A surface that mixes lysines with exposed hydrophobic side chains poses a double problem: a binder must cover the greasy parts while leaving the charges with partners or with water. Here that surface is a mostly helical face of a putative pre-16S rRNA nuclease from the Microgenomates group, and the binder is an antibody Fv. Every structure and binding outcome below is computed, not measured.

Target: MLLGIDYGLRNIGLAVSEGDFATPIGTVKVKNVKEALTAVSQIVSKWDISKIVVGVSEGKSKASALAFGTKLKSMLTLPLDYIDETLSSHEARTLRTKNRLEKDKEHAQAAAVILQRWLDSRSEI

Starting design: VH: EVQLVESGGGLVQPGGSLRLSCAASGFDFDLYTMHWVRQAPGKGLEWVAATGSAFNTKTYADSVKGRFTISADTSKNTAYLQMNSLRAEDTAVYYCAREDDEYSLELGYWGQGTLVTVSS VL: DIQMTQSPSSLSASVGDRVTITCRASQSIYELLAWYQQKPGKAPKLLIYSASSLQSGVPSRFSGSRSGTDFTLTISSLQPEDFATYYCQQYGGLRTFGQGTKVEIK

Folding the sequences together gives this model.
């Protein structure tokens, strides 16, 4: 099972795949990096994750996503790749009407877009 | 105010052992990765080891792997470097360092260093 | 294992000069690179993180840039207090420092 992550300082979007299609599984609210790492570790165990994909975008959030991925690699000893998510927020926004519950789902859907982009890049000739 | 104070350096014979301590204050020790970085006299910086106290994750440079053990005691806000099978090339000033913040990896805080001399 | 090649190993410059120091990574490390300044008998001081971000309290004459695996520290107008040794450090994998660049007065 593969795990896609949309990392934010307060919200972690999550998606999984068995190999072909990414499916959003939820958003976790976190107060700090320790809670984020703990939450991902629990998901890795629960879903028997064998590979992680973390989205990165330009700007201030790129550095924190890269640092999070590095800390996660140290903790879990799993393969971890990054994927450029510059357009992933745009793709997620085209799916939903805006409200508080739909806004919470945006992180999980962004994680699914991130993971799907990685899956699609793998299958190109 | 963040403070890091190394201690435990000194003179030791080749093949000997020494334990360094890094007493930390002014932050939540449990949230950060602690690092050891050394500098041989007249030489550049060399990263040695790191430990994330909350997750007990430990990483080492190849030059010390199997001889050095990094650890932490969160009840004492102290990181340790146990150095065994010491060699002349381990002679250096040993710095304790902390990440700039919990979301980053760069080393924003450094101690004063403690000198370890490995000599017959 | 990620190697850092820092150049030059030393340079001589005058106050007011523009100084450029480079580090090259053996593989992609994204922006996961820092620059440190060290004066004799002192611990290193963080100048630049994430390749180009200026640490709080560091003068704006210091800047960092990235082009692929090439990283540059620039001091736009060298001051008397800038005579020191400078190190890059990658943190894309384990930690690796460059060999250092000693900046000396001409």
């Amino acid at each position: 099972m593969l795990l896609g992550i949309d990392y934010g300082l307060r919200n972690i979007g999550l998606a999984v795949s068995e190999g072909d299609f990414a499916t959003p599984i939820g958003t976790v609210k976190v107060k700090n990096v320790k809670e984020a790492l703990t939450a991902v570790s629990q998901i890795v165990s629960k879903w028997d994750i064998s590979k992680i994909v973390v989205g990165v975008s330009e700007g201030k959030s790129k550095a924190s996503a890269l640092a999070f991925g590095t800390k996660l690699k140290s903790m879990l000893t799993l393969p971890l790749d990054y994927i450029d998510e510059t357009l992933s927020s745009h793709e997620a926004r085209t799916l939903r009407t805006k409200n508080r519950l739909e806004k919470d789902k945006e992180h999980a859907q962004a994680a699914a877009v991130i993971l799907q982009r990685w899956l699609d890049s793998r299958s190109e000739i | 105010e963040v403070q890091l104070v190394e201690s435990g350096g000194g003179l030791v014979q080749p093949g000997g052992s020494l334990r360094l301590s890094c007493a930390a204050s002014g932050f939540d020790f449990d949230l950060y990765t602690m690092h050891w970085v050394r500098q041989a006299p007249g030489k550049g910086l060399e990263w040695v080891a790191a430990t994330g106290s909350a997750f007990n994750t430990k990483t080492y440079a190849d030059s010390v792997k199997g001889r050095f053990t990094i650890s932490a005691d969160t009840s004492k806000n102290t990181a340790y470097l146990q150095m065994n099978s010491l060699r002349a090339e381990d002679t250096a000033v040993y710095y304790c360092a902390r990440e700039d913040d919990e979301y980053s990896l760069e080393l924003g805080y450094w101690g004063q260093g403690t000198l370890v001399t490995v000599s017959s | 294992d990620i190697q850092m090649t820092q150049s030059p190993s030393s340079l001589s410059a005058s106050v007011g000069d523009r100084v450029t120091i480079t580090c090259r990574a053996s593989q992609s490390i994204y922006e996961l690179l820092a620059w440190y300044q060290q004066k004799p008998g002192k611990a290193p001081k963080l100048l630049i993180y994430s390749a180009s971000s200026l640490q709080s309290g560091v003068p704006s004459r210091f800047s960092g840039s990235r082009s692929g695996t090439d990283f540059t520290l620039t001091i736009s107008s060298l001051q008397p207090e800038d005579f020191a040794t400078y190190y890059c450090q990658q943190y894309g994998g384990l930690r690796t420092f460059g060999q250092g660049t000693k900046v000396e007065i001409k």

Numbering runs sequentially along each chain. Binder residues are marked heavy or light, and all others belong to the target. Each variant is compared with the reference, the best design so far.

## Variant 1: heavy 31, light 50

Heavy Leu31 rests on Lys34, and light Ser50 grazes Ala63. Do phenylalanine in place of heavy Leu31 and glycine in place of light Ser50 do anything to binding?

Result: Yes, they greatly weaken predicted binding. No reliable pose emerges. The ring may crowd Lys34, or glycine may loosen its loop.

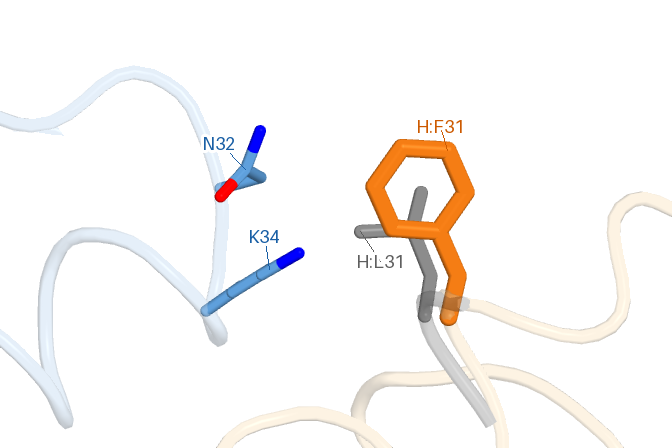
Phenylalanine in place of heavy Leu31 near Asn32 and Lys34, with the old side chain gray, the new orange and the target blue. Each close-up shows one of several predicted models, with close polar atoms joined by dashes; the discussion ignores those that don't recur across predictions.

## Variant 2: heavy 54, light 31

Heavy Ala54 touches Lys34, while light Glu31 forms a salt bridge with Lys62. Are phenylalanine in place of heavy Ala54 and tyrosine in place of light Glu31 deleterious?

Result: Yes, they are predicted to be. The phenylalanine reaches Lys34 and Leu37, but the tyrosine only brushes Lys62 and Leu66. Losing the charge pair probably outweighs the added packing.

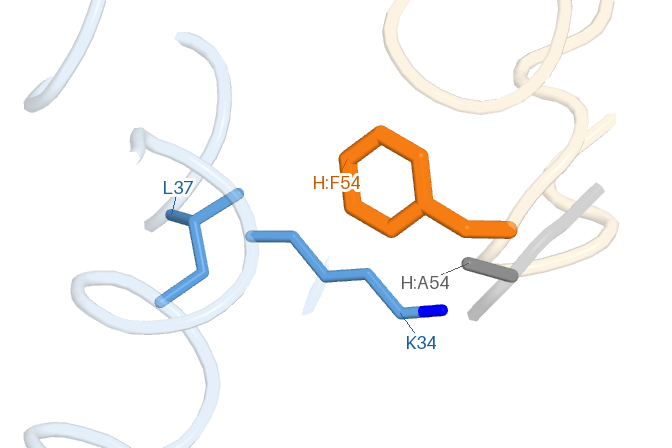
Phenylalanine in place of heavy Ala54, with Lys34 and Leu37.

## Variant 3: heavy 30 and 103

Heavy Asp30 pairs with Lys34. Heavy Tyr103 lies against Leu9, Asn32 and Val33 and hydrogen-bonds to Arg10. With tyrosine in place of heavy Asp30 and valine in place of heavy Tyr103, is the design better, worse or tied?

Result: Far worse in the prediction, with no dependable pose. Valine lacks the ring's reach and hydroxyl, and an acid disappears too; either loss could matter.

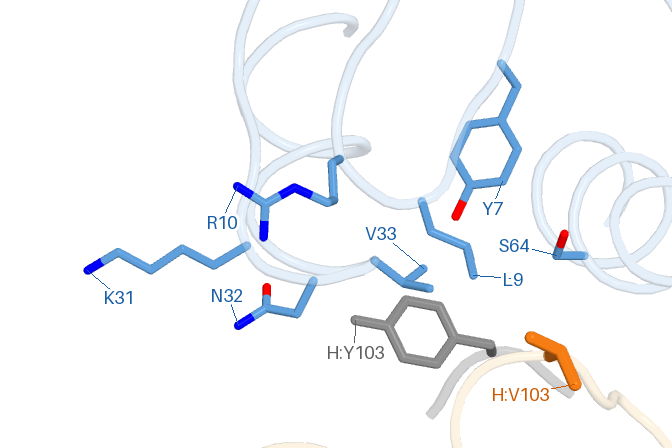
Valine in place of heavy Tyr103, with Leu9, Arg10, Asn32 and Val33.

## Variant 4: heavy 55, light 50

Heavy Phe55 covers Lys34, Leu37 and Met75, and light Ser50 skims Ala63. How would leucine in place of heavy Phe55 and asparagine in place of light Ser50 change engagement?

Result: They strengthen modelled engagement, and this becomes the reference. Leucine keeps only Met75, and asparagine still just skims Ala63, so the contacts do not explain the gain.

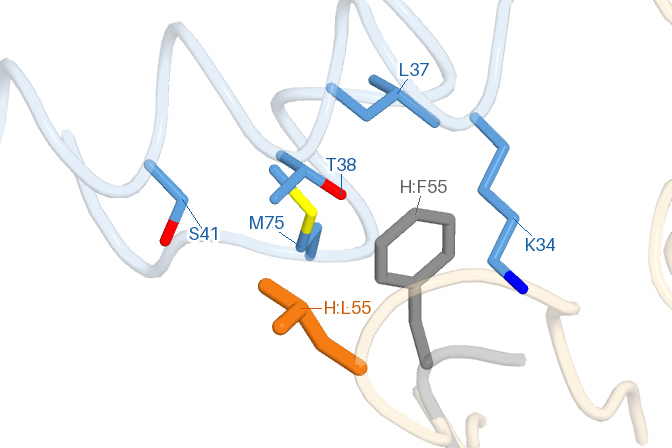
Leucine in place of heavy Phe55, with Lys34, Leu37 and Met75.

## Variant 5: light 30 and 32

Light Tyr30 sits on Leu66 and Tyr82, and light Leu32 also meets Leu66. With tryptophan in place of light Tyr30 and threonine in place of light Leu32, is binding tightened or loosened?

Result: Loosened, by the look of the prediction. Tryptophan adds Val56 and Lys62, and threonine still meets Leu66, but heavy Leu31 leaves Lys34. The binder may shift, or polar threonine may cover Leu66 less well.

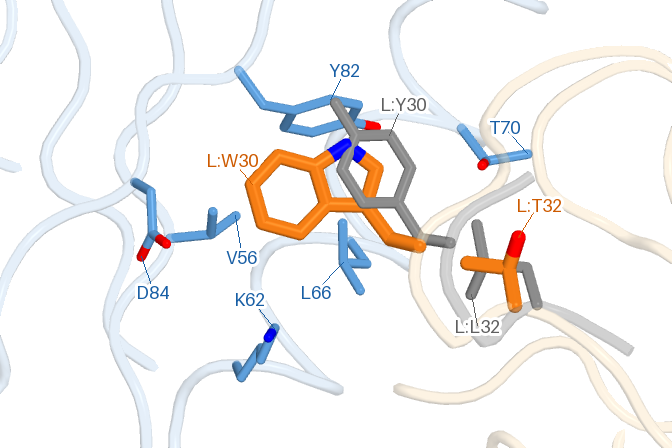
Tryptophan in place of light Tyr30 and threonine in place of light Leu32, with Val56, Lys62, Leu66 and Tyr82.

## Variant 6: heavy 102, light 50

Heavy Glu102 lies against Asn32 and Val33, and light Asn50 grazes Ala63. What consequence do aspartate in place of heavy Glu102 and serine in place of light Asn50 have?

Result: Predicted binding becomes weaker. Aspartate hydrogen-bonds to the Val33 backbone and, through its own backbone, to Lys71, but heavy Tyr103 loses Asn32 and Val33. The shorter acid may pull the loop out of position, though the return to serine could also contribute.

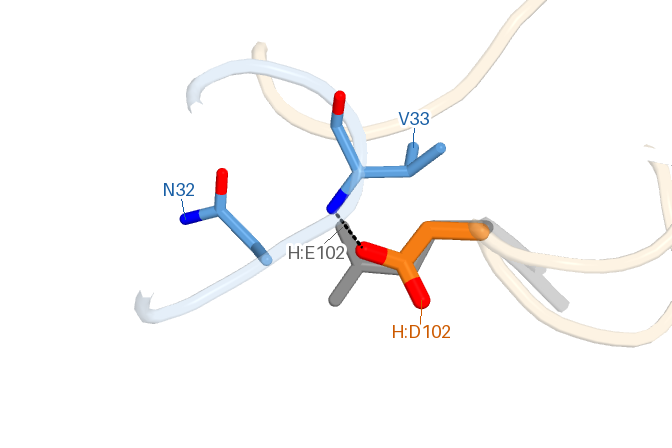
Aspartate in place of heavy Glu102, with Asn32 and Val33.

## Variant 7: heavy 104, light 30

The backbone of heavy Ser104 hydrogen-bonds to Lys71, and light Tyr30 covers Leu66 and Tyr82. Do asparagine in place of heavy Ser104 and glutamate in place of light Tyr30 affect binding at all?

Result: Yes, predicted binding falls sharply, leaving no trustworthy pose. A charge plausibly suits that hydrophobic patch poorly, and asparagine may disturb the heavy loop.

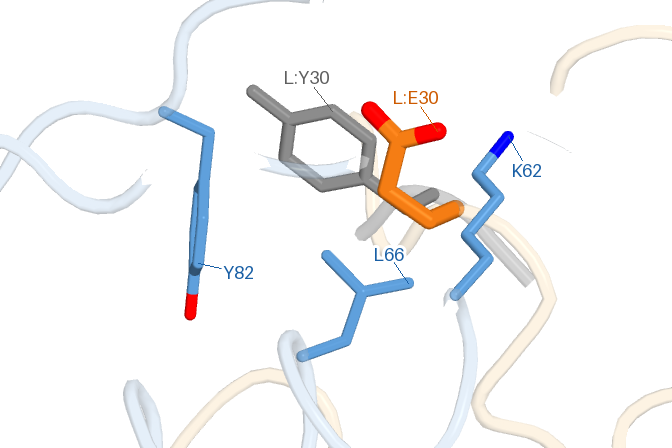
Glutamate in place of light Tyr30, with Lys62, Leu66 and Tyr82.

## Variant 8: heavy 30, light 31

Heavy Asp30 and light Glu31 form salt bridges with Lys34 and Lys62, respectively. Are tyrosine in place of heavy Asp30 and aspartate in place of light Glu31 deleterious?

Result: Yes, severely so in the model, which settles on no pose. Aspartate may fall short of Lys62. The tyrosine, shared with variant 3, is also suspect, though never tested alone.

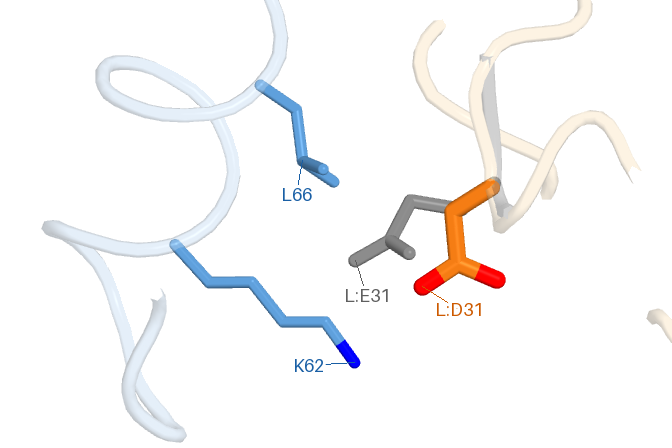
Aspartate in place of light Glu31, laid onto the earlier design's pose, with Lys62 and Leu66.

## Variant 9: heavy 52 and 54

Heavy Gly52 makes no lasting contact, and heavy Ala54 now touches Leu37. Is a variant with phenylalanine in place of heavy Gly52 and serine in place of heavy Ala54 better, worse or tied?

Result: Better, as predicted binding goes, and both swaps carry forward. Phenylalanine covers Lys34 and Leu37, serine meets Lys34, and heavy Leu55 gains Leu37. This packing seems to outweigh the loss of heavy Asp30's salt bridge.

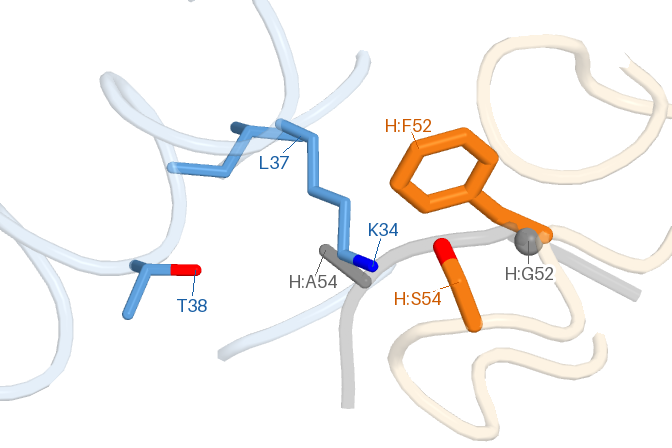
Phenylalanine in place of heavy Gly52 and serine in place of heavy Ala54, with Lys34, Leu37 and Thr38.

## Variant 10: heavy 54 and 103

Heavy Ser54 touches Lys34, while heavy Tyr103 covers Leu9 and Val33 and bonds to Arg10. How would glycine in place of heavy Ser54 and phenylalanine in place of heavy Tyr103 change engagement?

Result: They weaken computed engagement, although heavy Asp30 regains Lys34. Phenylalanine covers Leu9, Asn32 and Val33 but lacks the hydroxyl for Arg10, and glycine hardly reaches Lys34. Either loss may be responsible.

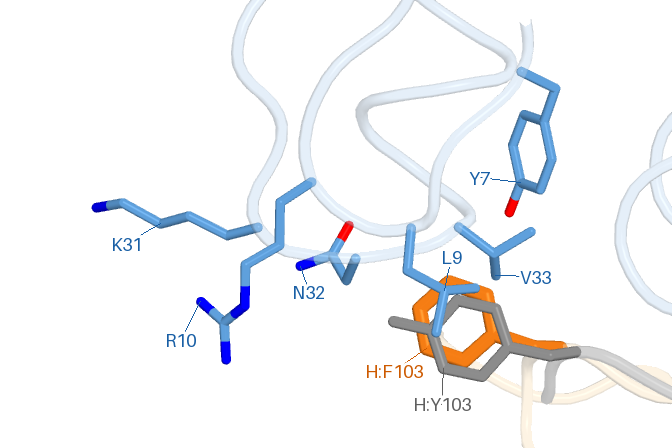
Phenylalanine in place of heavy Tyr103, with Leu9, Arg10, Asn32 and Val33.

## Variant 11: heavy 57, light 92

Heavy Thr57 rests on Ser74 and Met75, and the backbone of light Gly92 bonds to Lys73. With glutamine in place of heavy Thr57 and tyrosine in place of light Gly92, is binding tightened or loosened?

Result: Seemingly neither in the prediction, so the reference stays. Glutamine adds a hydrogen bond to the Ser74 backbone, while tyrosine trades Lys73 for packing on Tyr82. The changes may cancel.

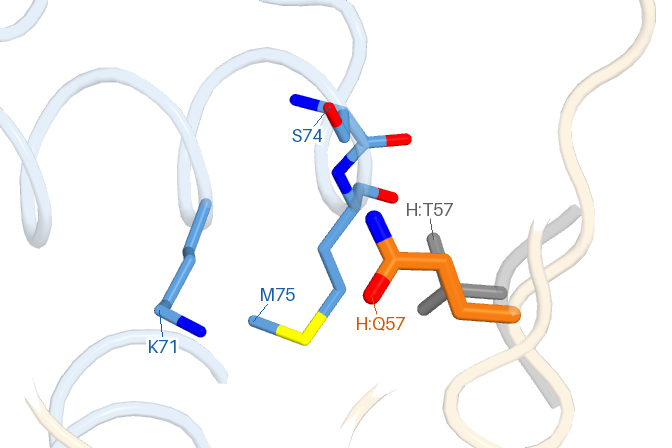
Glutamine in place of heavy Thr57, with Ser74 and Met75.

## Variant 12: heavy 102, light 32

Heavy Glu102 touches Val33 and hydrogen-bonds to its backbone and to Lys71. Light Leu32 meets Leu66. What follows from tryptophan in place of both heavy Glu102 and light Leu32?

Result: Predicted binding becomes much weaker, without a credible pose. One or both rings may be too bulky.

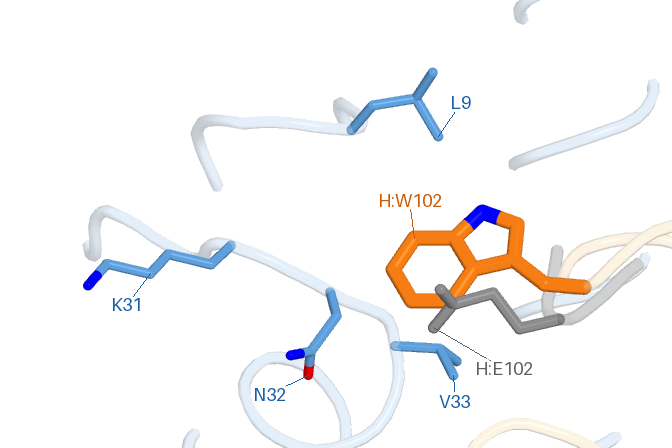
Tryptophan in place of heavy Glu102, with Leu9, Lys31, Asn32 and Val33.

## Variant 13: heavy 102 and 105

Heavy Glu102 engages Val33 and Lys71, and heavy Leu105 spans Ala67, Thr70 and Lys71. Do aspartate in place of heavy Glu102 and isoleucine in place of heavy Leu105 do anything to binding?

Result: Yes, they weaken it in the model. Aspartate loses Val33, isoleucine loses Lys71, and heavy Thr57 leaves Ser74. Together with variant 6, this suggests that glutamate's length matters, though isoleucine's different branching may also cost.

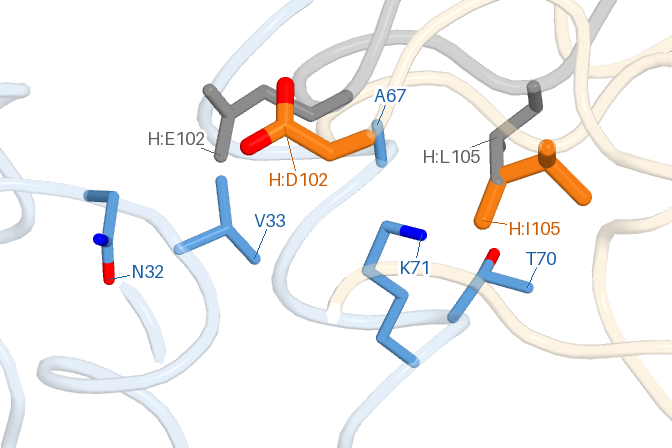
Aspartate in place of heavy Glu102 and isoleucine in place of heavy Leu105, with Val33, Ala67, Thr70 and Lys71.

## Variant 14: heavy 57, light 92

Heavy Thr57 touches Ser74 and Met75, and light Gly92 offers Lys73 only its backbone. Are histidine in place of heavy Thr57 and glutamate in place of light Gly92 deleterious?

Result: No, they are predicted to be advantageous, and both are kept. Histidine hydrogen-bonds to Ser74 while retaining Met75, and glutamate forms a salt bridge with Lys73. Unlike variant 11, this pair gains a hydrogen bond while keeping Lys73 partnered, which may explain the difference.

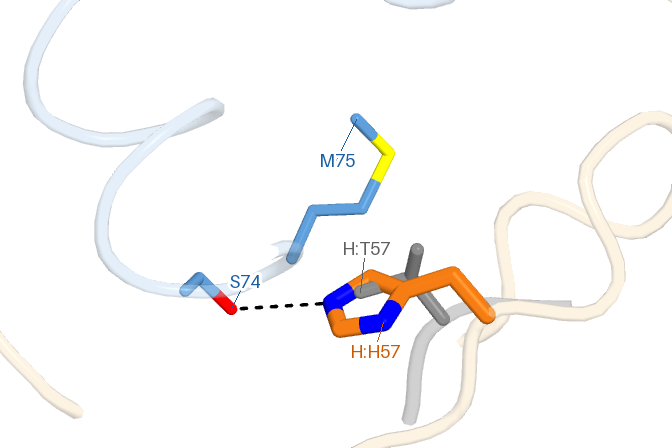
Histidine in place of heavy Thr57, with Ser74 and Met75.

## What the target asks of a binder

The best design combines variants 4, 9 and 14 and is predicted to bind far better than the start.

Final design: VH: EVQLVESGGGLVQPGGSLRLSCAASGFDFDLYTMHWVRQAPGKGLEWVAATFSSLNHKTYADSVKGRFTISADTSKNTAYLQMNSLRAEDTAVYYCAREDDEYSLELGYWGQGTLVTVSS VL: DIQMTQSPSSLSASVGDRVTITCRASQSIYELLAWYQQKPGKAPKLLIYNASSLQSGVPSRFSGSRSGTDFTLTISSLQPEDFATYYCQQYEGLRTFGQGTKVEIK

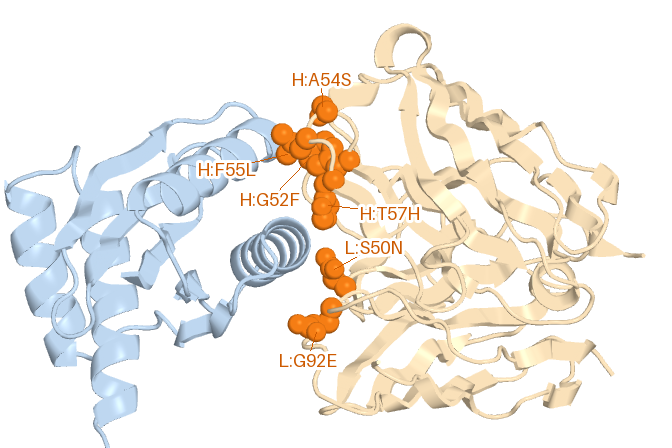
The final complex, with the target pale blue, the binder pale orange and side chains that differ from the start as orange spheres.

Because swaps come in pairs, individual preferences remain inferences. The predictions favor glutamates facing the lysines: light Glu31 at Lys62, light Glu92 at Lys73 and the untested heavy Glu99 at Lys71. Lys34 appears to accept packing instead, shared with Leu37 under heavy Phe52 and heavy Leu55, with small heavy Ser54 alongside. Heavy His57 gives Ser74 a polar partner while covering Met75.

They also favor keeping heavy Tyr103, with its ring on Leu9 and Val33 and its hydrogen bond to Arg10, flanked by heavy Glu102 and heavy Ser104. Heavy Leu105 supplies aliphatic packing on Ala67, Thr70 and Lys71, while light Tyr30 and light Leu32 cover Leu66.

The models argue against shortening interface glutamates, placing a charge over Leu66 and Tyr82, and adding large rings at heavy 30, 31 or 102 or light 32. The one new ring they favor for hydrophobic packing, heavy Phe52, sits where there was no side chain before.